# Side-chain swaps in a minibinder against 3-hydroxybutyryl-CoA epimerase

The target was 3-hydroxybutyryl-CoA epimerase from Sulfolobales.

Target sequence: MISDVRDAKQKEIAEVLKQLDMLTKMTGLPIYPEPKTGNPLWSDVRELDLRYQIPVKKISKFFDELKKGKVLATRCSKCGTVYFPPQDDCPKCKTSNLEWKEIQGEGEILTFTVISVKPPSFAHYPDYVVGIARFGDVNVTAWVDGPREKIKVGSRVKLDVSKREPEGYITYRLILV

Starting binder: HLDYLIERLKRISRVIDKFDEEKRKNGKKLIQLLEEELRQASSDSGASFFLRQIIEDVIINYNYYYDKYR

Every structure and change in binding described here was predicted by computer rather than measured.

## Candidate 1

Carrying aspartate in place of Leu30 and tryptophan in place of Val58, the binder was predicted to interact more weakly than its parent, the starting design. Leu30 had rested against the target's Thr111, Thr113 and Ile132, while aspartate reached only Thr111, with a hydrogen bond. Tryptophan spread across that same patch, but the binder's Asn26, Lys29 and Tyr62 lost contacts with the threonines. Lost nonpolar cover or crowding could have been responsible. Neither swap was kept.

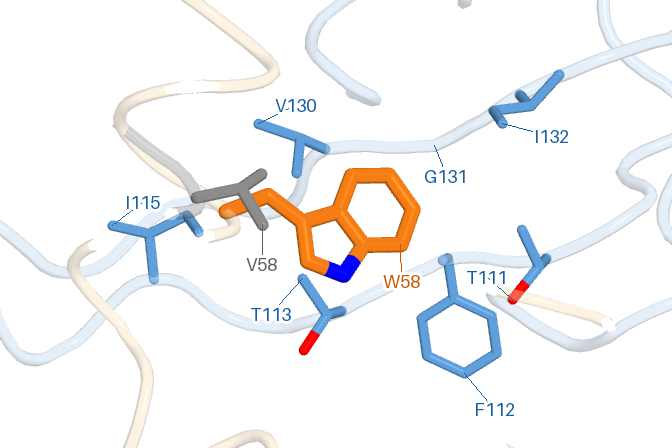
Tryptophan in place of Val58 near the target's Thr111, Thr113, Val130 and Ile132, with the old side chain gray, the new one orange and target residues blue. The close-ups each come from a single predicted structure, whose polar contacts are dashed; the discussion ignores those that don't recur across predictions.

## Candidate 2

With histidine in place of Ala41, the complex was predicted to form more readily. Alanine, in a binder loop, had only grazed the target's Gln87. Histidine lay against that residue and hydrogen-bonded to the backbone of the target's Pro85, suggesting that a longer, polar side chain could bridge a gap here. Although the binder's Gln40 lost a backbone hydrogen bond, this candidate became the parent.

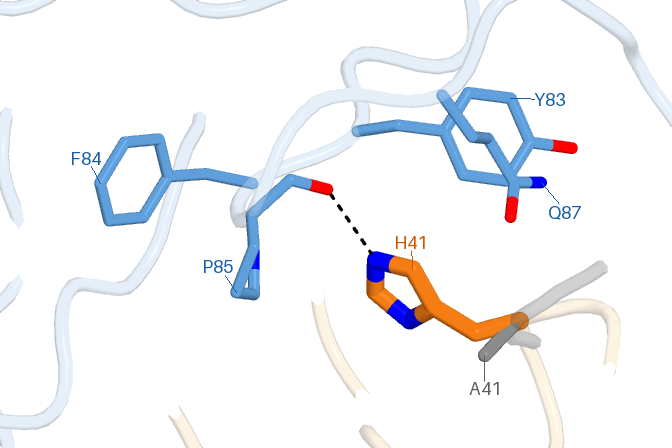
Histidine in place of Ala41, beside the target's Tyr83, Pro85 and Gln87.

## Candidate 3

Methionine in place of Leu30 and glutamate in place of Asn61 were evaluated together and helped predicted binding. Flexible methionine kept the target's Thr111 and Ile132, trading Thr113 for Phe112 and Val130. Glutamate preserved asparagine's hydrogen bonds to the target backbone at Ser116 and Val117, gave up the one at Val114, and added a bond to the Ser116 side chain. Either swap could explain the gain, and both were carried forward.

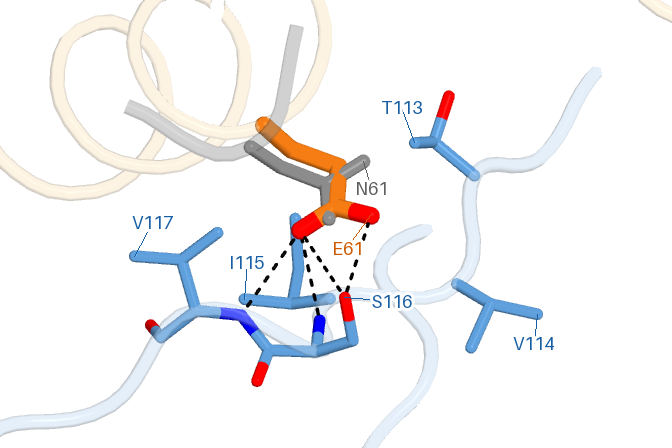
Glutamate in place of Asn61, alongside the target's Val114, Ile115, Ser116 and Val117.

## Candidate 4

Once the binder acquired lysine in place of Val15 and tyrosine in place of Leu51, the modelled complex was more stable. Position 15, in the first helix, had no lasting target contact either way. Tyrosine, in the third helix, retained leucine's packing against the target's Pro85 and Thr141 and added a hydrogen bond to the Thr141 backbone. That made tyrosine the likelier contributor, though it was never tested alone. Both swaps entered the parent.

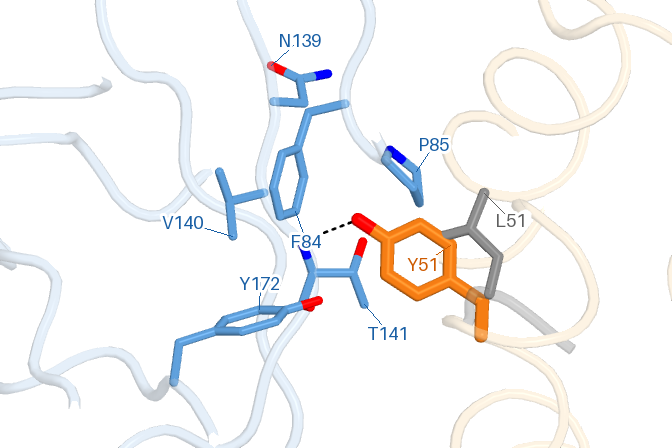
Tyrosine in place of Leu51, near the target's Pro85 and Thr141.

## Candidate 5

When the binder carried glutamate in place of Gln53 and leucine in place of Ile54, its predicted affinity held about steady. Glutamine had made no lasting contact; glutamate formed salt bridges with the target's Arg46 and Arg164, but also approached its like-charged Glu167. Leucine touched the target's Val130 and Thr141 just as isoleucine had. The parent was retained.

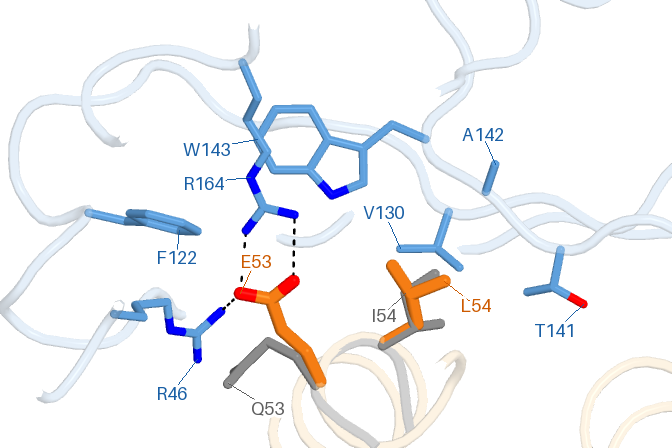
Glutamate in place of Gln53 and leucine in place of Ile54, with the target's Arg46, Val130, Thr141 and Arg164.

## Candidate 6

Following the swaps to phenylalanine in place of Leu33 and tyrosine in place of Phe50, the binder was predicted to bind more weakly. Position 33 still met the target's Leu110 and Ile132. Phe50, however, had nestled among the target's Ile59, Phe62, Pro85, Pro86 and Tyr172. Tyrosine kept only Tyr172 and hydrogen-bonded to Thr171, and the binder shifted on the target. A hydroxyl may suit this nonpolar pocket poorly, though the larger ring at 33 could also have contributed. Both swaps were dropped.

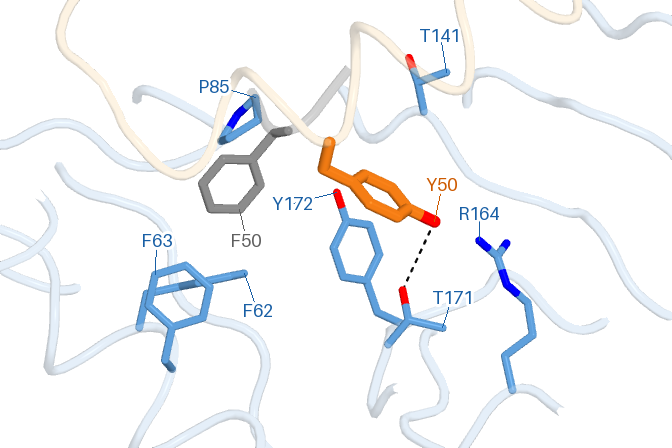
Tyrosine in place of Phe50, with the target's Phe62, Pro85, Thr171 and Tyr172.

## Candidate 7

Carrying histidine in place of Ser45 and histidine in place of Tyr69, the binder roughly matched the parent's predicted binding. The first histidine leaned on the target's Gln87 as serine had, and position 69 formed no persistent contact before or after. Neither loop position found a new partner, and the parent stayed.

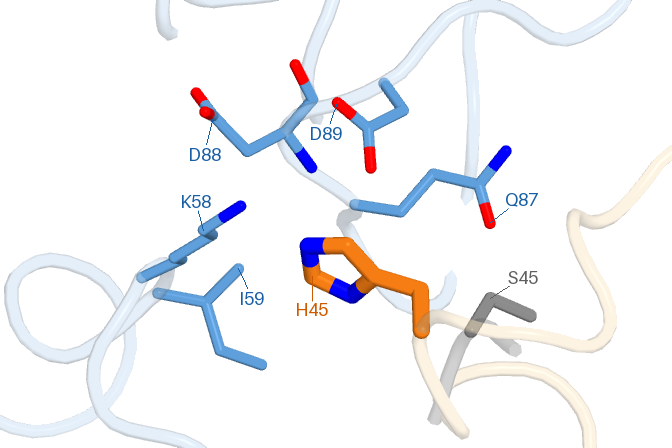
Histidine in place of Ser45, near the target's Gln87 and Asp89.

## Candidate 8

With glutamate in place of Gln53 as the only swap, the complex was expected to form about as readily as before. Salt bridges to the target's Arg46 and Arg164 again appeared where glutamine had no steady partner. Charged groups give up favorable contact with water when they pair, which may explain the lack of benefit. The swap was not kept.

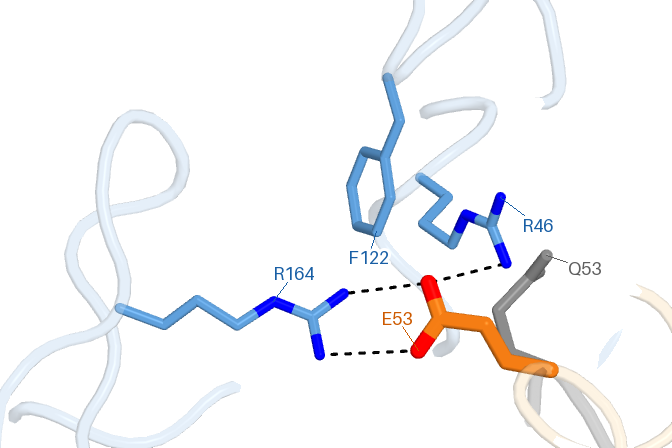
Glutamate in place of Gln53, with the target's Arg46, Phe122 and Arg164.

## Candidate 9

Lysine in place of Ser42 and asparagine in place of Ile60 neither clearly helped nor hurt computed binding. Lysine preserved the backbone hydrogen bond to the target's Gln87, reached Pro91 and formed a salt bridge with Asp89. Asparagine largely gave up isoleucine's contact with the target's Val117. A gain may have offset a loss, or both may have mattered little. The parent was unchanged.

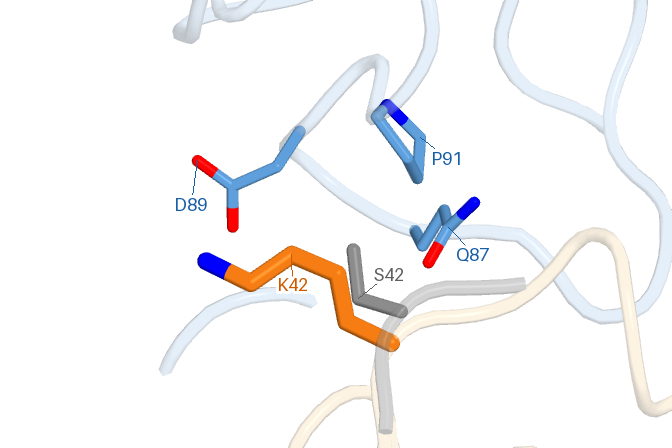
Lysine in place of Ser42, beside the target's Gln87, Asp89 and Pro91.

## Candidate 10

After the binder acquired lysine in place of Gln40 and glutamate in place of Gln53, the modelled complex was about as stable as before. Gln40 had only skimmed the target, whereas lysine lay along the target's Tyr83 and hydrogen-bonded to its Val82 backbone. Glutamate found no lasting partner this time, suggesting that its earlier salt bridges were easily lost. Neither swap was adopted.

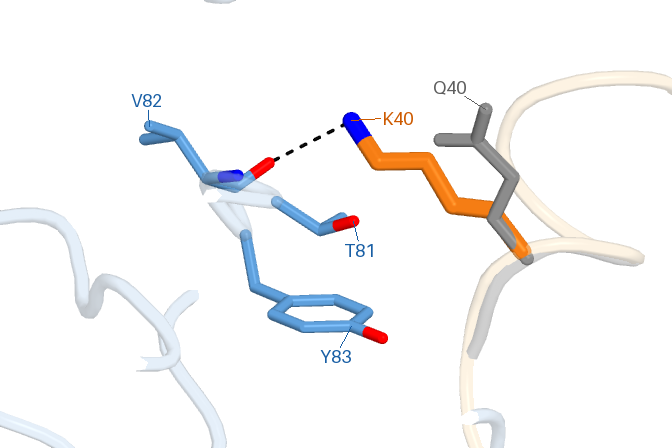
Lysine in place of Gln40, next to the target's Thr81, Val82 and Tyr83.

## Candidate 11

When the binder carried glutamate in place of Met30 and lysine in place of Phe50, its predicted affinity fell sharply. Glutamate hydrogen-bonded to the target's Thr113 but lost methionine's contacts with Phe112, Val130 and Ile132. Lysine abandoned the phenylalanine's pocket contacts, hydrogen-bonding to the target's Tyr169 and Thr171 close to the like-charged Arg164. Charge at two nonpolar sites probably explained the size of the drop, though their shares could not be separated. Both swaps were discarded.

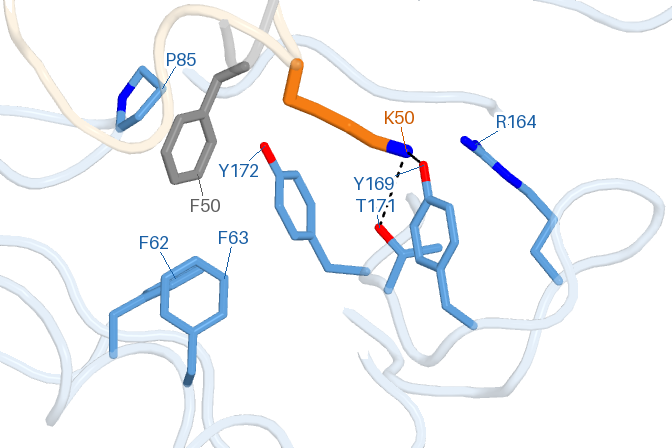
Lysine in place of Phe50, with the target's Phe62, Arg164, Tyr169 and Thr171.

## Candidate 12

Following the swaps to alanine in place of Leu33 and isoleucine in place of Val58, predicted binding was weaker. Leucine had covered the target's Leu110 and Ile132, while alanine scarcely reached Ile132. Isoleucine, despite being larger than valine, made only glancing contact with the target's Val130 and Ile115. Looser packing at either site was a plausible cause, and the parent stayed.

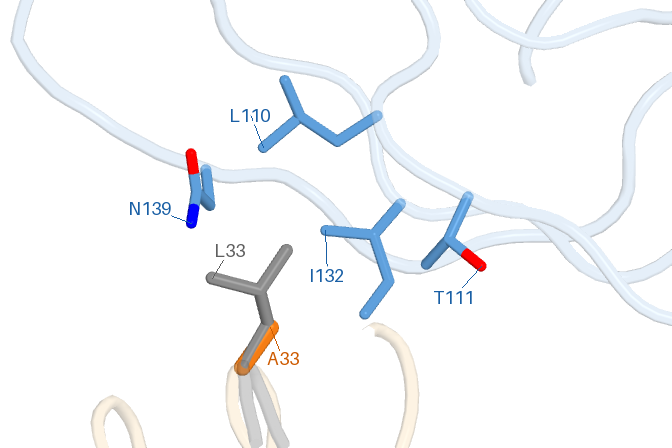
Alanine in place of Leu33, near the target's Leu110 and Ile132.

## Candidate 13

Carrying aspartate in place of Phe50, the binder formed a weaker predicted interaction than the parent. Aspartate made a salt bridge with the target's Arg164 and a hydrogen bond to Tyr172, but lost the ring's contacts with Ile59, Phe62, Pro85 and Pro86. This lone swap showed that position 50 mattered in its own right: even well-matched polar partners apparently could not replace nonpolar burial. Phenylalanine was retained.

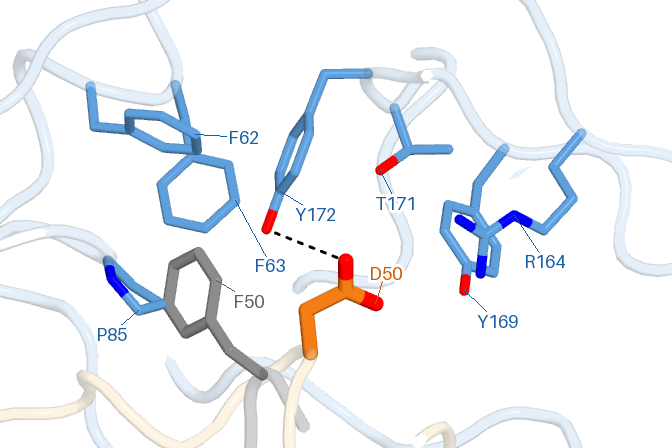
Aspartate in place of Phe50, with the target's Phe62, Pro85, Arg164 and Tyr172.

## Candidate 14

With lysine in place of Gln40 and histidine in place of Ser45, the complex was predicted to form about as readily as the parent's. Lysine again reached the target's Val82 backbone and Tyr83, improving on glutamine's faint touch, while histidine kept serine's contact with Gln87. As in their earlier pairings, these swaps brought no clear advantage and were left behind.

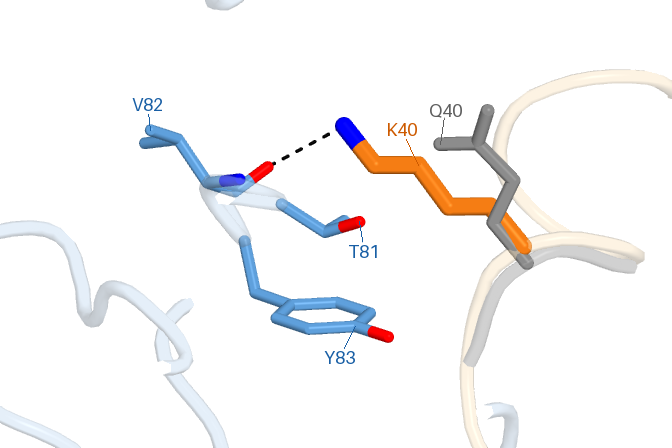
Lysine in place of Gln40, shown with the target's Val82 and Tyr83.

## Candidate 15

Serine in place of Asn26 and glutamine in place of Glu61 left computed binding essentially unchanged. The hydrogen bond from position 26 to the target's Thr111 used the binder's backbone, so it survived. Glutamine reproduced glutamate's hydrogen bonds to the target's Ser116 and Val117, suggesting that hydrogen bonding mattered more at 61 than negative charge. The parent was kept.

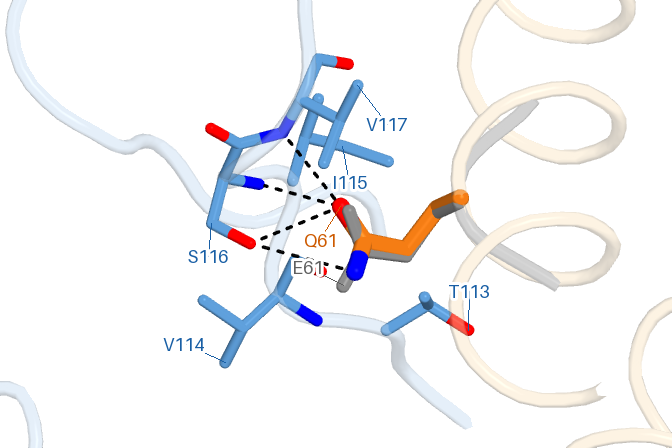
Glutamine in place of Glu61, alongside the target's Val114, Ile115, Ser116 and Val117.

## Candidate 16

Once the binder acquired serine in place of Asn26 and threonine in place of Lys29, the complex was expected to be about as stable as before. Both second-helix positions still met the target's Thr111, the first through its backbone hydrogen bond and the second through packing. Shorter side chains seemed sufficient here, but neither swap was carried forward.

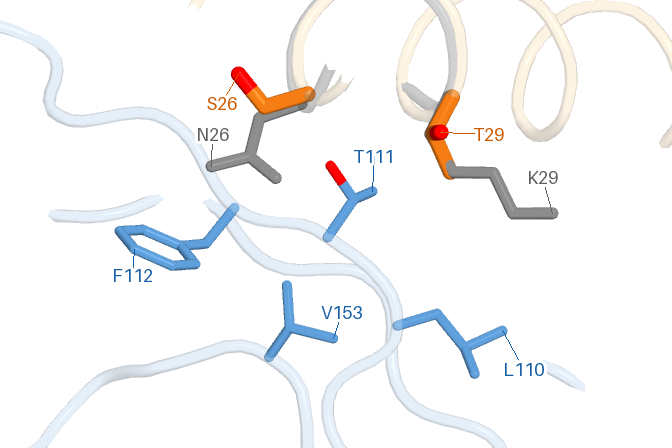
Serine in place of Asn26 and threonine in place of Lys29, near the target's Leu110, Thr111 and Phe112.

## Candidate 17

When the binder carried leucine in place of Glu61, its predicted affinity dropped steeply. Leucine's side chain could not make glutamate's hydrogen bonds to the target's Ser116 and Val117, and it settled against Ile115, Lys118, Pro119, Phe122 and Tyr128. The binder shifted, and its Tyr51 lost the bond to the target's Thr141 backbone. Asparagine, glutamate and glutamine had all bonded to this stretch of target backbone, so those bonds probably helped hold the helix in position. The swap was rejected.

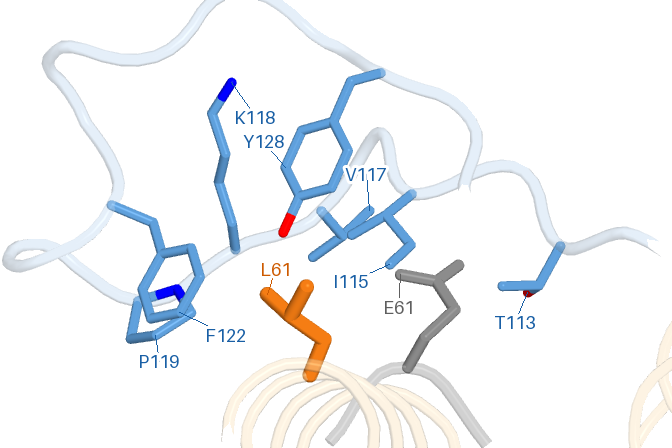
Leucine in place of Glu61, with the target's Ile115, Val117, Pro119, Phe122 and Tyr128.

## Candidate 18

Following the swaps to methionine in place of Gln40 and aspartate in place of Ser42, the binder was predicted to bind about as strongly as before. Methionine rested on the target's Tyr83, which glutamine had only brushed. Aspartate kept the backbone hydrogen bond to the target's Gln87 and touched Pro91, despite lying near the like-charged Asp89. With lysine also tolerated at 42, charge seemed to matter little there. Neither swap was kept.

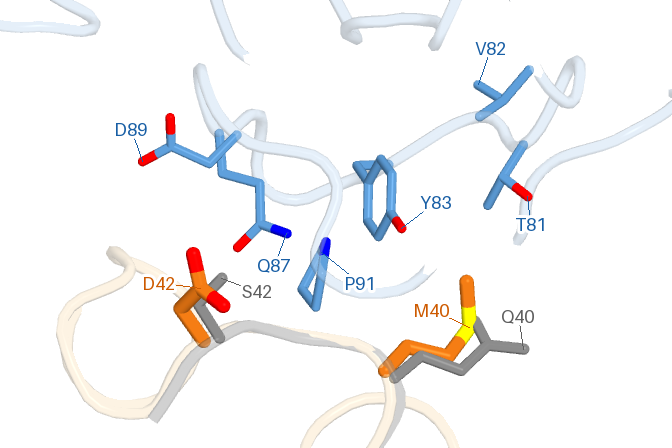
Methionine in place of Gln40 and aspartate in place of Ser42, with the target's Tyr83, Gln87, Asp89 and Pro91.

## The final design

The best design was candidate 4, which carried Lys15, Met30, His41, Tyr51 and Glu61. Its predicted binding was far better than the starting design's, and its interface was modelled with confidence.

Final binder: HLDYLIERLKRISRKIDKFDEEKRKNGKKMIQLLEEELRQHSSDSGASFFYRQIIEDVIIEYNYYYDKYR

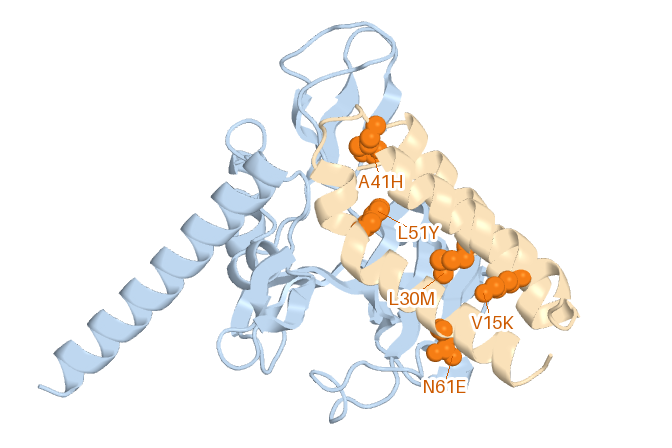
The whole final complex, with the target pale blue, the binder pale orange and the side chains that differ from the start as orange spheres.

## What this target wants from a binder

The predictions favored nonpolar packing held in position by hydrogen bonds to the target's backbone. The clearest preferences were phenylalanine at binder position 50, among the target's Ile59, Phe62, Pro85, Pro86 and Tyr172, and a hydrogen-bonding side chain such as glutamate or glutamine at 61, facing the target's Ser116 and Val117. Histidine at 41, bonded to the target's Pro85 backbone, helped on its own.

Evidence from paired swaps was less direct. It favored tyrosine at binder position 51, bonded to the target's Thr141 backbone, and methionine at 30, leucine at 33 and valine at 58, covering the target's strand surface around Leu110, Val130 and Ile132. Position 54 accepted isoleucine or leucine.

The predictions argued against charge at binder position 50 and leucine at 61, and more tentatively against tyrosine at 50, acidic residues at 30, alanine or phenylalanine at 33, and larger side chains at 58. Binder positions 26, 29, 40, 42, 45 and 53 tolerated the swaps tried, but new salt bridges from 42 or 53 brought no clear predicted gain.